# Computed mutations in a nanobody against a calpastatin-annotated protein from Colwelliaceae

## Target and site

The target was a protein annotated as calpastatin, from the bacterial family Colwelliaceae; the sequence used may be a single domain of it. The binder was a nanobody of 117 residues. Every structure and every outcome described here was computed from modelled complexes, and none was measured.

Target sequence: MPLLKFIRAQDKCWQRVCCELSAGKKQSHWIWYVFPQIAGLGHSINAEHYAIESAKQAEDYYKNPKLRLRLKAATEKVLNHQDKSLHDIMGHPDDLKFISSMTLFYLVSQEDIFKQALDTFNHGEYCHETERFLA

Starting nanobody: DVQLVESGGGVVQPGGSLRLSCVASGYAISAFNNGWYRQAPGKEREKVAHILRSGDTNYADSAKGRFTISRDESKNTVYLQMNSLRPEDTAAYYCRAEDDSGPEDYWGQGTLVTVSS

Computed backbone of the complex, before any changes:
């Protein structure tokens, strides 16, 4: 049941995530389970716990209606602050983690919102590590 | 200053059990993610188990069904219960604490587990 861990973690803090993103400044620690990333990029205990280990897992994550809705809503809230740098919104290294997550979900879903995030905050460029992982 | 001190290692026969303890000082274990790692001679350090602040756990395939990570907040201690020990479990075992809010990672000095007949 690898998807349940994401729902549980998000349910504990979803209102706080939304408030921080609407204000344009991430202030608490939720990047790994709100904007999931591929395995191998981080070696922290959180990074290992919430790592997406295959394209199939990313696809399964995105097929879940609750997780899909939340990922899109969180991404839209970040896009509402496109007048700020991603670093000012997320801080380091969470700015890089966001780009990794947008790359992952664009490549497995082809949904425009994730490409818009890459265009807005990363000059249209992918996270190269995520591209290689999925190749 | 955060410090982690492991204990409970030793020599045990195959099939035996050991309980490792990691006593933390300088922080409350409930505020951190905790893990147990091991390194056998000539091998890279590998995860055995971790427990998040939330209580969620994860185990390496080699540990599933035999090892249990747990914690006792009143004693500020993280445990690794190791059952059905095998010679390939022989390694130095290290406790790790990760500050969920910062970049800091803390490791103990390790405790040696030897499983031999």
């Amino acid at each position: 049941m690898p998807l349940l861990k994401f729902i549980r973690a998000q349910d504990k803090c979803w209102q706080r995530v939304c408030c921080e993103l609407s204000a344009g400044k991430k202030q608490s620690h939720w990047i790994w389970y709100v904007f999931p990333q591929i395995a191998g990029l981080g070696h922290s205990i959180n990074a290992e716990h919430y790592a997406i280990e295959s394209a199939k897992q990313a696809e399964d994550y995105y097929k879940n209606p609750k997780l899909r809705l939340r990922l899109k809503a969180a991404t839209e809230k970040v896009l509402n602050h496109q007048d700020k740098s991603l670093h000012d919104i997320m801080g380091h290294p969470d700015d890089l983690k966001f780009i990794s997550s947008m790359t992952l979900f664009y490549l497995v879903s082809q949904e425009d919102i994730f490409k818009q995030a890459l265009d807005t905050f990363n000059h249209g460029e992918y996270c190269h590590e995520t591209e290689r992982f999925l190749a | 200053d955060v410090q982690l001190v492991e204990s409970g290692g030793g020599v045990v026969q195959p099939g035996g059990s050991l309980r490792l303890s990691c006593v933390a000082s300088g922080y409350a274990i409930s505020a951190f993610n905790n893990g147990w790692y091991r390194q056998a001679p000539g091998k890279e350090r590998e995860k055995v188990a971790h427990i998040l602040r939330s209580g969620d756990t994860n185990y390496a395939d080699s540990a599933k069904g035999r090892f249990t990570i747990s914690r006792d907040e009143s004693k500020n201690t993280v445990y690794l219960q190791m059952n059905s020990l095998r010679p390939e479990d022989t390694a130095a075992y290290y406790c790790r604490a990760e500050d969920d809010s910062g970049p800091e990672d803390y490791w103990g000095q390790g405790t040696l587990v030897t499983v031999s007949s």

Numbering is sequential along each chain. The target site lay mostly on helices, with K5, R8, K12, W32, I45, N46, E48, H49, Y50 and K97, and was completed by the loop residues H29, H43 and S44. It was rich in basic and polar groups, with I45 as a greasy point among them.

In the starting model, binder N33 (CDR1) packed against target I45 and hydrogen-bonded to N46, while framework Y37 hydrogen-bonded to E48. From CDR2, H50 contacted I45 and H49, and L52 lay against H49 and Y50. CDR3 supplied R96, E98, D100 and S101, which reached H43, S44, I45, N46 and H29.

Each step below changed the incumbent, meaning the best design up to that point. The starting nanobody was the first incumbent.

## Step 1: L52F/E98W

Binder L52 packed on target H49 and Y50. E98 packed on S44 and I45, and its side chain hydrogen-bonded to the backbone of I45 and N46. The double mutation L52F/E98W was expected to hurt badly, so the incumbent stayed. The model gave no dependable placement for either new side chain. Tryptophan is much bulkier and less polar than glutamate, which may have suited this spot poorly, but the two mutations were not separated.

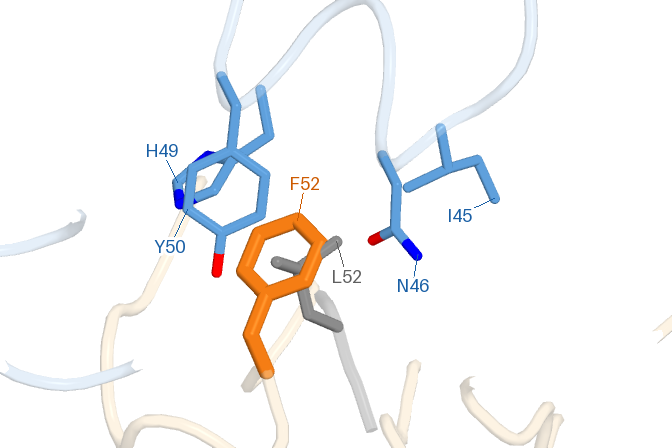
Close-up of L52F near target I45, N46, H49 and Y50, with the old side chain gray, the new one orange and the target's residues blue. These views use one predicted model apiece and draw its polar contacts as dashes; the text goes by what most predictions agree on, which may be fewer bonds.

## Step 2: N33Q/L52F/E98P

This step combined L52F with E98P and added N33Q, at the CDR1 position that packed on I45 and hydrogen-bonded to N46. The triple mutant underperformed the incumbent in silico by a wide margin and was dropped. Its binding arrangement could not be modelled reliably. Proline has no polar side chain to replace glutamate's hydrogen bonds, a plausible contribution, though any of the three changes could have been responsible.

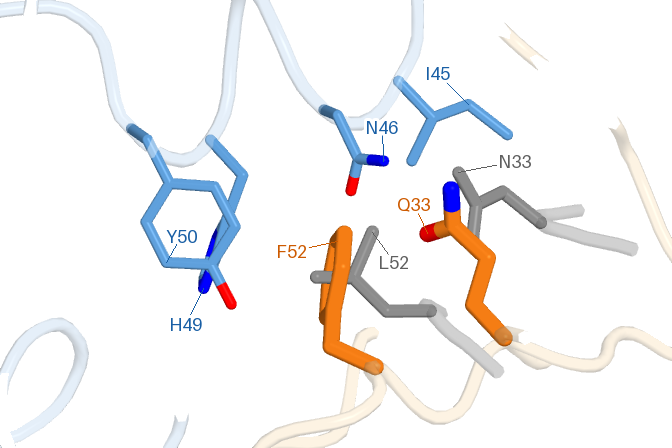
Close-up of L52F and N33Q near target I45, N46, H49 and Y50.

## Step 3: G102D

Binder G102, in CDR3, had no lasting contact with the target. G102D was expected to make little difference, and the incumbent was kept. D102 found no lasting partner either, which fits the flat result.

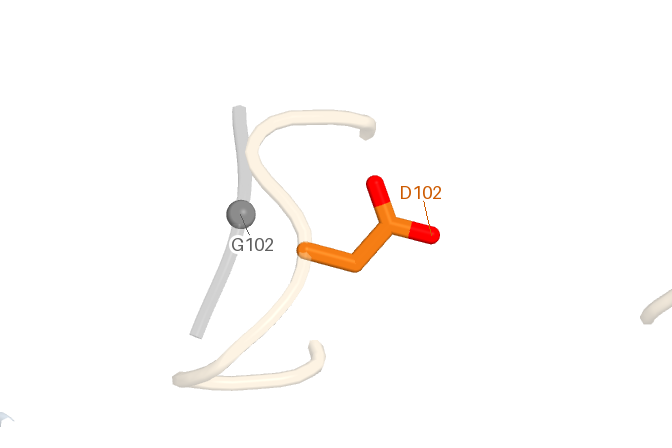
Close-up of G102D, with no target residue close enough to be drawn.

## Step 4: E98A/S101G

E98 held S44, I45 and N46 as before, and the backbone of S101 hydrogen-bonded to target H29. E98A/S101G was predicted to be far worse than the incumbent, which remained in place. No trustworthy pose emerged. Alanine's side chain cannot hydrogen-bond, so the loss at position 98 may have mattered, but the pair does not show which mutation did the damage.

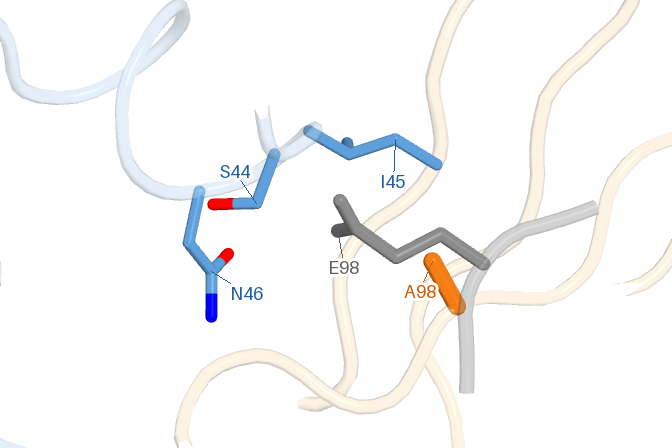
Close-up of E98A near target S44, I45 and N46.

## Step 5: N33R

Here N33 was changed alone, replacing the side chain that packed on I45 and hydrogen-bonded to N46. N33R was expected to hurt severely, and the incumbent stood. The variant could not be placed with confidence. Arginine is much longer than asparagine and positively charged, so it probably did not fit the small space beside I45.

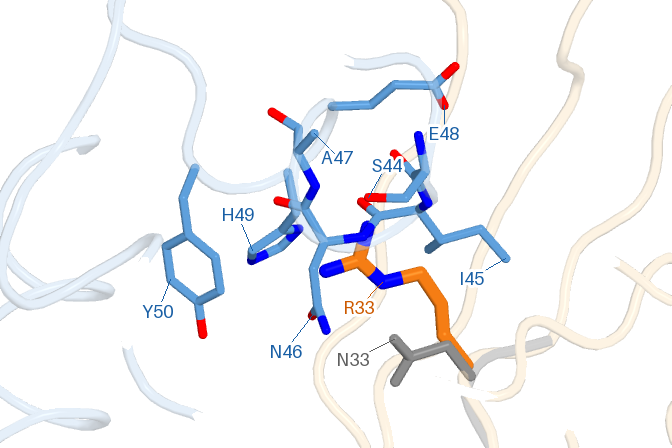
Close-up of N33R, laid onto the earlier design's pose, near target I45, N46, H49 and Y50.

## Step 6: R96S/E98H/S101N

Three CDR3 residues changed together. R96 packed on I45, and its side chain hydrogen-bonded to the backbone of H43; E98 and S101 had the contacts already described. The triple mutant fell far behind the incumbent in silico and was not carried forward. Its new contacts could not be read with any certainty. Serine is far shorter than arginine and may not have spanned the same distance, but the blame cannot be divided.

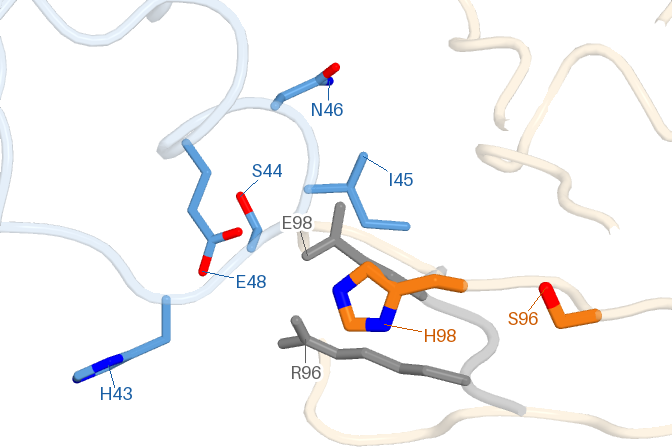
Close-up of E98H and R96S near target H43, S44, I45 and N46.

## Step 7: S54N/E98Q

S54, in CDR2, came only lightly near target K12, while E98 kept its contacts with S44, I45 and N46. S54N/E98Q outperformed the incumbent in silico and became the new incumbent. Q98 still packed on S44 and I45 and hydrogen-bonded to the backbone of I45, though no longer to that of N46. N54 lightly met K12 and Y50. Glutamine is nearly the size of glutamate and still polar, which may explain why most contacts survived; the gain itself belongs to the pair.

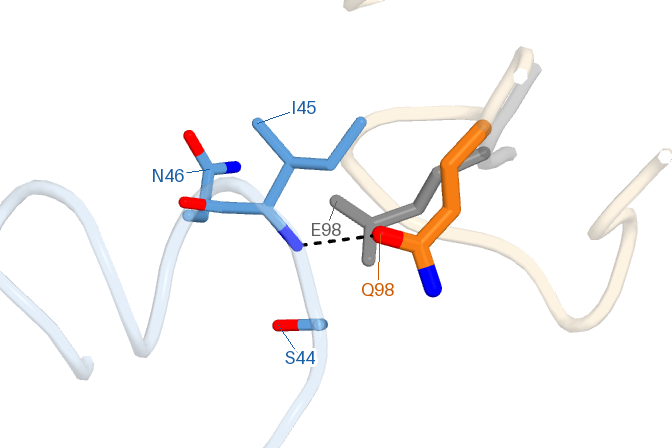
Close-up of E98Q near target S44, I45 and N46.

## Step 8: N33F/N58D/S101T

N33 still packed on I45 and hydrogen-bonded to N46. N58, in CDR2, grazed H49, and S101 now packed on H29. N33F/N58D/S101T was expected to be much worse, leaving the incumbent unchanged. The model did not settle on a credible interface. Phenylalanine cannot reproduce asparagine's side-chain hydrogen bond, one likely cost among three untested separately.

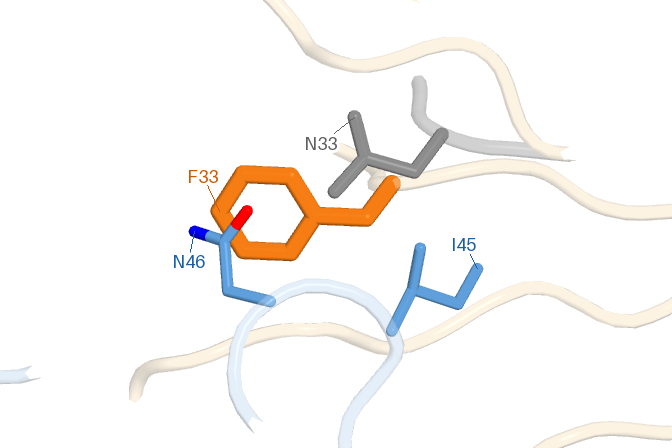
Close-up of N33F near target I45 and N46.

## Step 9: A31K/N58G/S101G

A31, in CDR1, had no steady contact, N58 grazed H49, and S101 packed on H29. A31K/N58G/S101G was expected to help, and it replaced the incumbent. K31 and G58 made no lasting contacts, while the backbone of G101 hydrogen-bonded to H29. Packing of H50 on E48 and of Q98 on I45 was lost. These contacts do not explain the improvement, and no one mutation can claim it.

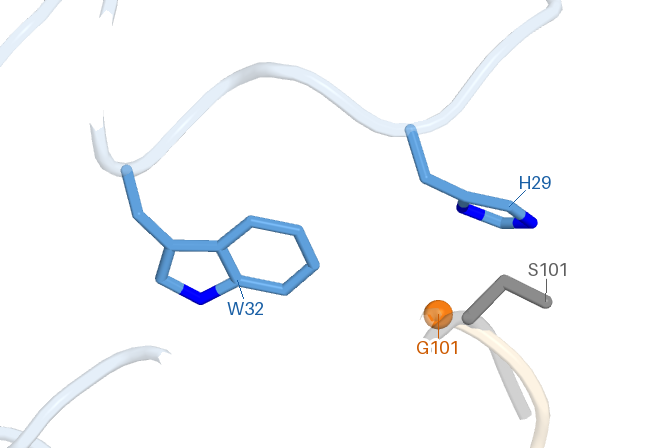
Close-up of S101G near target H29 and W32.

## Step 10: D56Y/R96K/G102N

D56, in CDR2, formed a salt bridge with target R8 and packed on H49. R96 held H43 and I45, and G102 only brushed H29. D56Y/R96K/G102N was predicted to be far weaker than the incumbent, which was retained. The altered interface was too uncertain to describe. Tyrosine lacks the negative charge that paired with R8, a probable loss, although the other two changes may also have contributed.

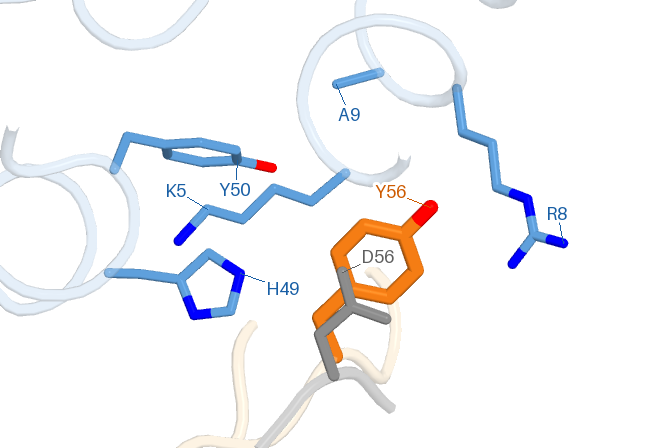
Close-up of D56Y near target K5, R8, H49 and Y50.

## Step 11: L52R/R96I

L52 packed on H49 and Y50, and R96 packed on I45 while hydrogen-bonding to the backbone of H43. L52R/R96I underperformed drastically in silico, and the incumbent held. Neither new side chain received a reliable position. Isoleucine cannot hydrogen-bond through its side chain as R96 did, and arginine put a charge where greasy leucine had packed; either may have been costly.

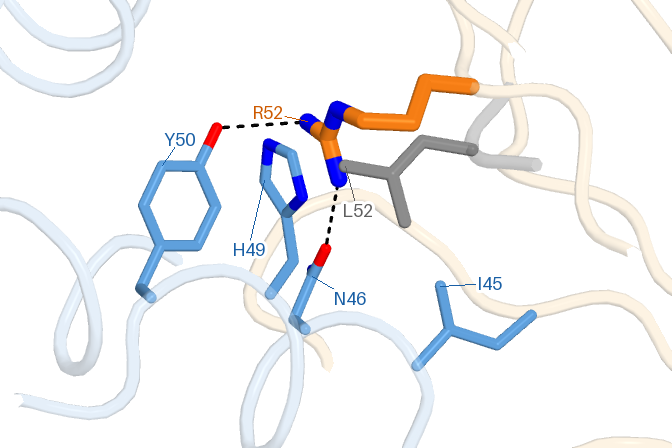
Close-up of L52R near target I45, N46, H49 and Y50.

## Step 12: P103S

P103, late in CDR3, had no steady contact with the target. P103S, made alone, outperformed the incumbent in silico and took its place. S103 touched nothing lasting either. Nearby, D100 gained packing on H29, while the backbone hydrogen bond from G101 to H29 disappeared. The contacts do not account for the gain; proline restricts the backbone, so its removal may have let the loop adjust.

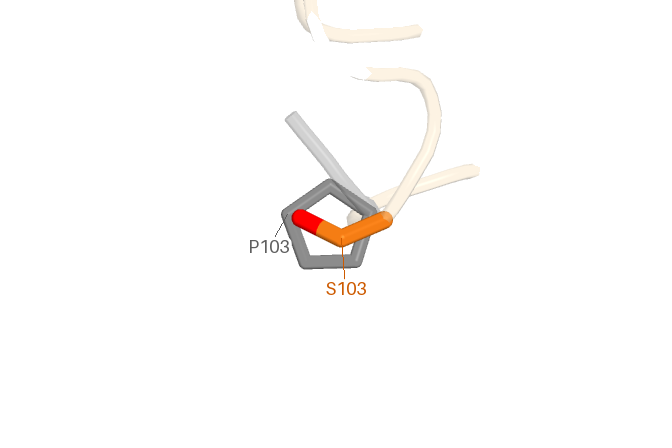
Close-up of P103S, with no target residue close enough to be drawn.

## Step 13: N34M/G102D

N34, in CDR1, lightly touched I45, and G102 had no steady contact. N34M/G102D was expected to help and became the incumbent. M34 still touched I45 only lightly, but D102 now packed on and hydrogen-bonded to W32 and S44. D100 lost its packing on H29 and exchanged its side-chain hydrogen bond to N46 for one from its backbone. Aspartate offered a polar side chain where glycine had none, a likely advantage. Still, G102D alone had changed little in the starting design, so both the partner mutation and the altered background may matter.

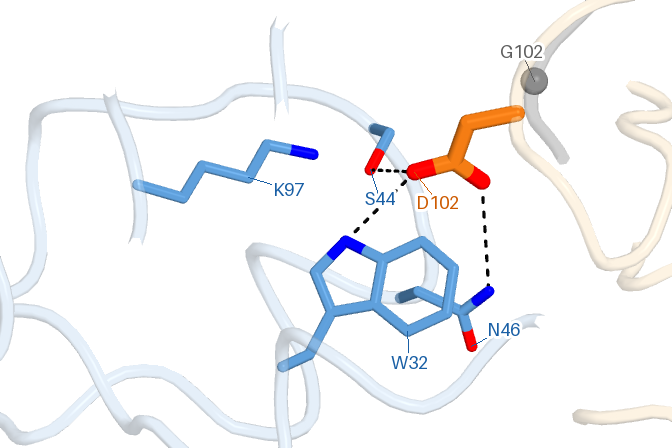
Close-up of G102D near target W32, S44, N46 and K97.

## Step 14: D99S/D100E

D99 had no steady contact, and D100 hydrogen-bonded to N46 through its backbone. D99S/D100E was predicted to perform about as well as the incumbent, which was kept. S99 remained without a partner, and E100 preserved the backbone hydrogen bond. That bond does not use the side chain, which may be why the swap was tolerated.

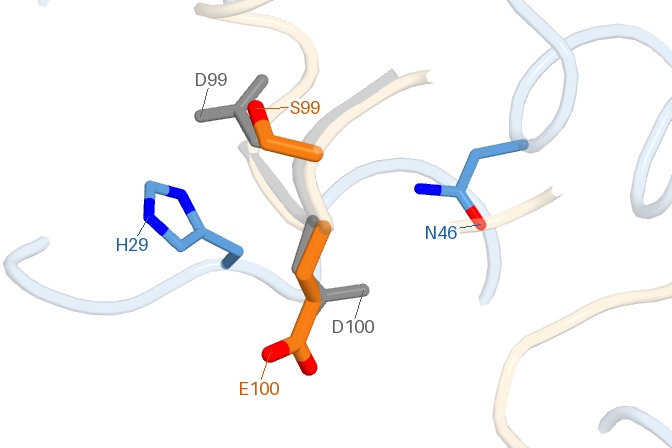
Close-up of D100E and D99S near target H29 and N46.

## Step 15: H50Q/Q98K/D100K

H50 packed on I45 and H49 and hydrogen-bonded to H49. Q98 held S44 and I45, and D100 kept its backbone bond to N46. H50Q/Q98K/D100K was expected to hurt greatly, so the incumbent remained. No firm interface could be modelled. Two lysines added positive charge near a site already rich in basic residues, a possible cause that the combination leaves unproven.

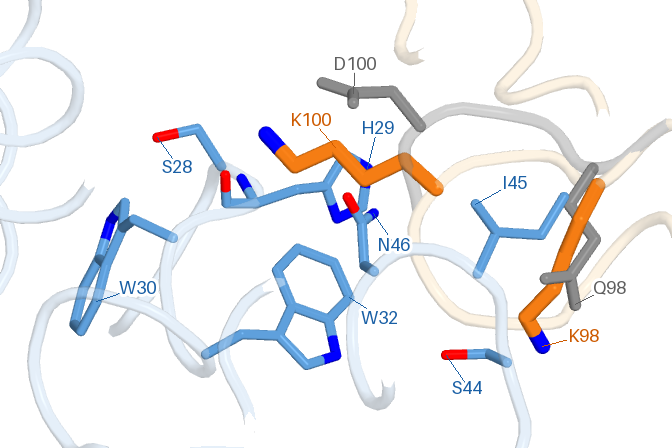
Close-up of Q98K and D100K, laid onto the earlier design's pose, near target H29, W32, S44, I45 and N46.

## Step 16: H50R/L52G

H50 contacted I45 and H49, and L52 packed on H49 and Y50. H50R/L52G was predicted to be far worse than the incumbent and was discarded. R50 kept the packing and hydrogen-bonded to N46 and H49, but G52 made no steady contact. Y37 gained packing on E48, and N54 gained contacts with K12. Against this, D56 lost its packing on H49, D100 its backbone bond to N46, and D102 its hydrogen bond to W32. Glycine has no side chain to replace leucine's packing, a likely part of the cost.

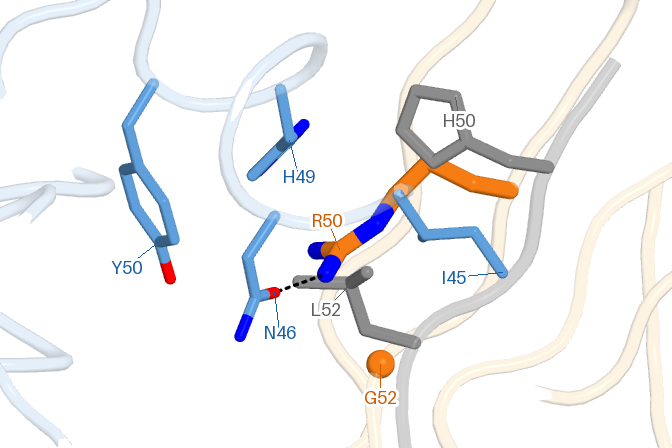
Close-up of H50R and L52G near target I45, N46, H49 and Y50.

## Step 17: G58N/D100E/G101S

G58 had no steady contact, D100 used its backbone to bond N46, and G101 lightly touched H29 and W32. G58N/D100E/G101S was expected to hurt, and the incumbent stayed. N58 grazed K5 and H49, E100 kept the backbone bond, and S101 packed on H29. D102 gained packing on N46, while H50 shifted its contacts from H49 to E48. That shift may have been unfavorable, but its source among the three mutations is unclear.

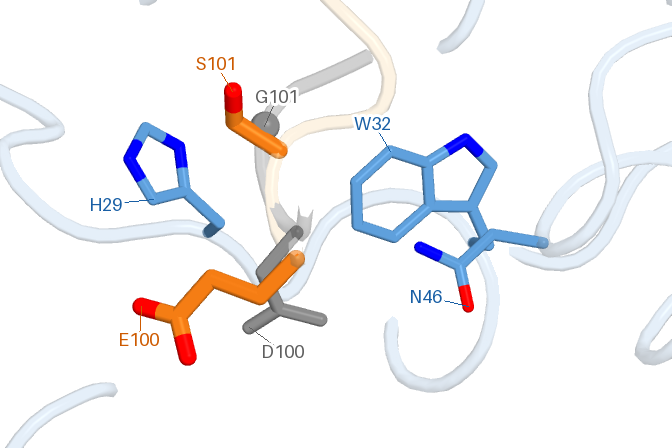
Close-up of D100E and G101S near target H29, W32 and N46.

## Step 18: D56S

D56 formed a salt bridge with R8 and both packed on and hydrogen-bonded to H49. D56S, tested alone, underperformed the incumbent in silico and was rejected. S56 only grazed H49. Serine carries no charge, so losing the salt bridge with R8 is the likely reason.

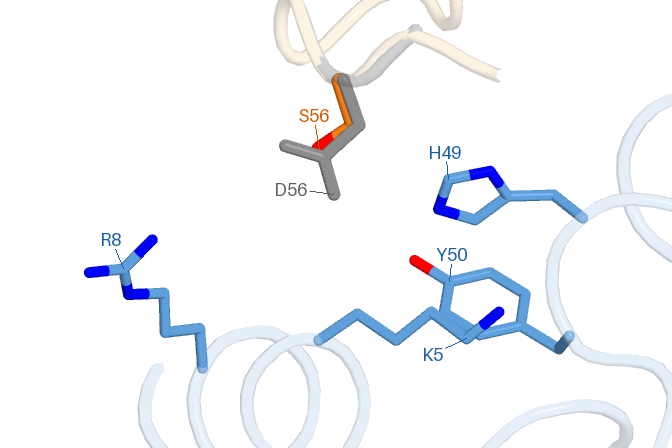
Close-up of D56S near target K5, R8, H49 and Y50.

## The final design

The best design overall was the incumbent from step 13, predicted to be far better than the starting nanobody. It carried A31K, N34M, S54N, N58G, E98Q, S101G, G102D and P103S.

Final nanobody: DVQLVESGGGVVQPGGSLRLSCVASGYAISKFNMGWYRQAPGKEREKVAHILRNGDTGYADSAKGRFTISRDESKNTVYLQMNSLRPEDTAAYYCRAQDDGDSEDYWGQGTLVTVSS

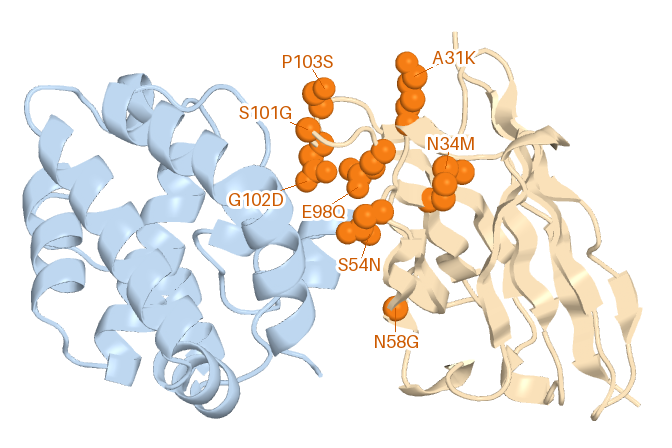
The whole final complex, with the target pale blue, the binder pale orange and the side chains that differ from the start shown as orange spheres.

## What this target wants from a binder

The predictions favored a polar interface closed around target I45. Position 33 wanted a compact polar residue: asparagine packed on I45 and bonded N46, arginine alone was expected to hurt badly, and glutamine and phenylalanine appeared only in failing combinations. Position 98 favored glutamate or, in the improved designs, glutamine. Tryptophan, proline, alanine, histidine and lysine all occurred in much poorer combinations.

At position 56, a negative charge facing R8 was the best-supported choice, since serine alone was expected to hurt. The evidence for keeping H50, L52 and R96 is more tentative: every replacement there accompanied a large predicted loss, but always alongside other mutations.

Position 102 could take aspartate, which reached W32 and S44 in the later background but did nothing in the first. Position 100 tolerated glutamate in one pairing, in keeping with its backbone contact. Serine at 103 was expected to help without touching the target, a reminder that visible contacts do not explain everything. The safest course was to avoid bulky, greasy or positively charged replacements at 33 and 98, and to keep the acid at 56.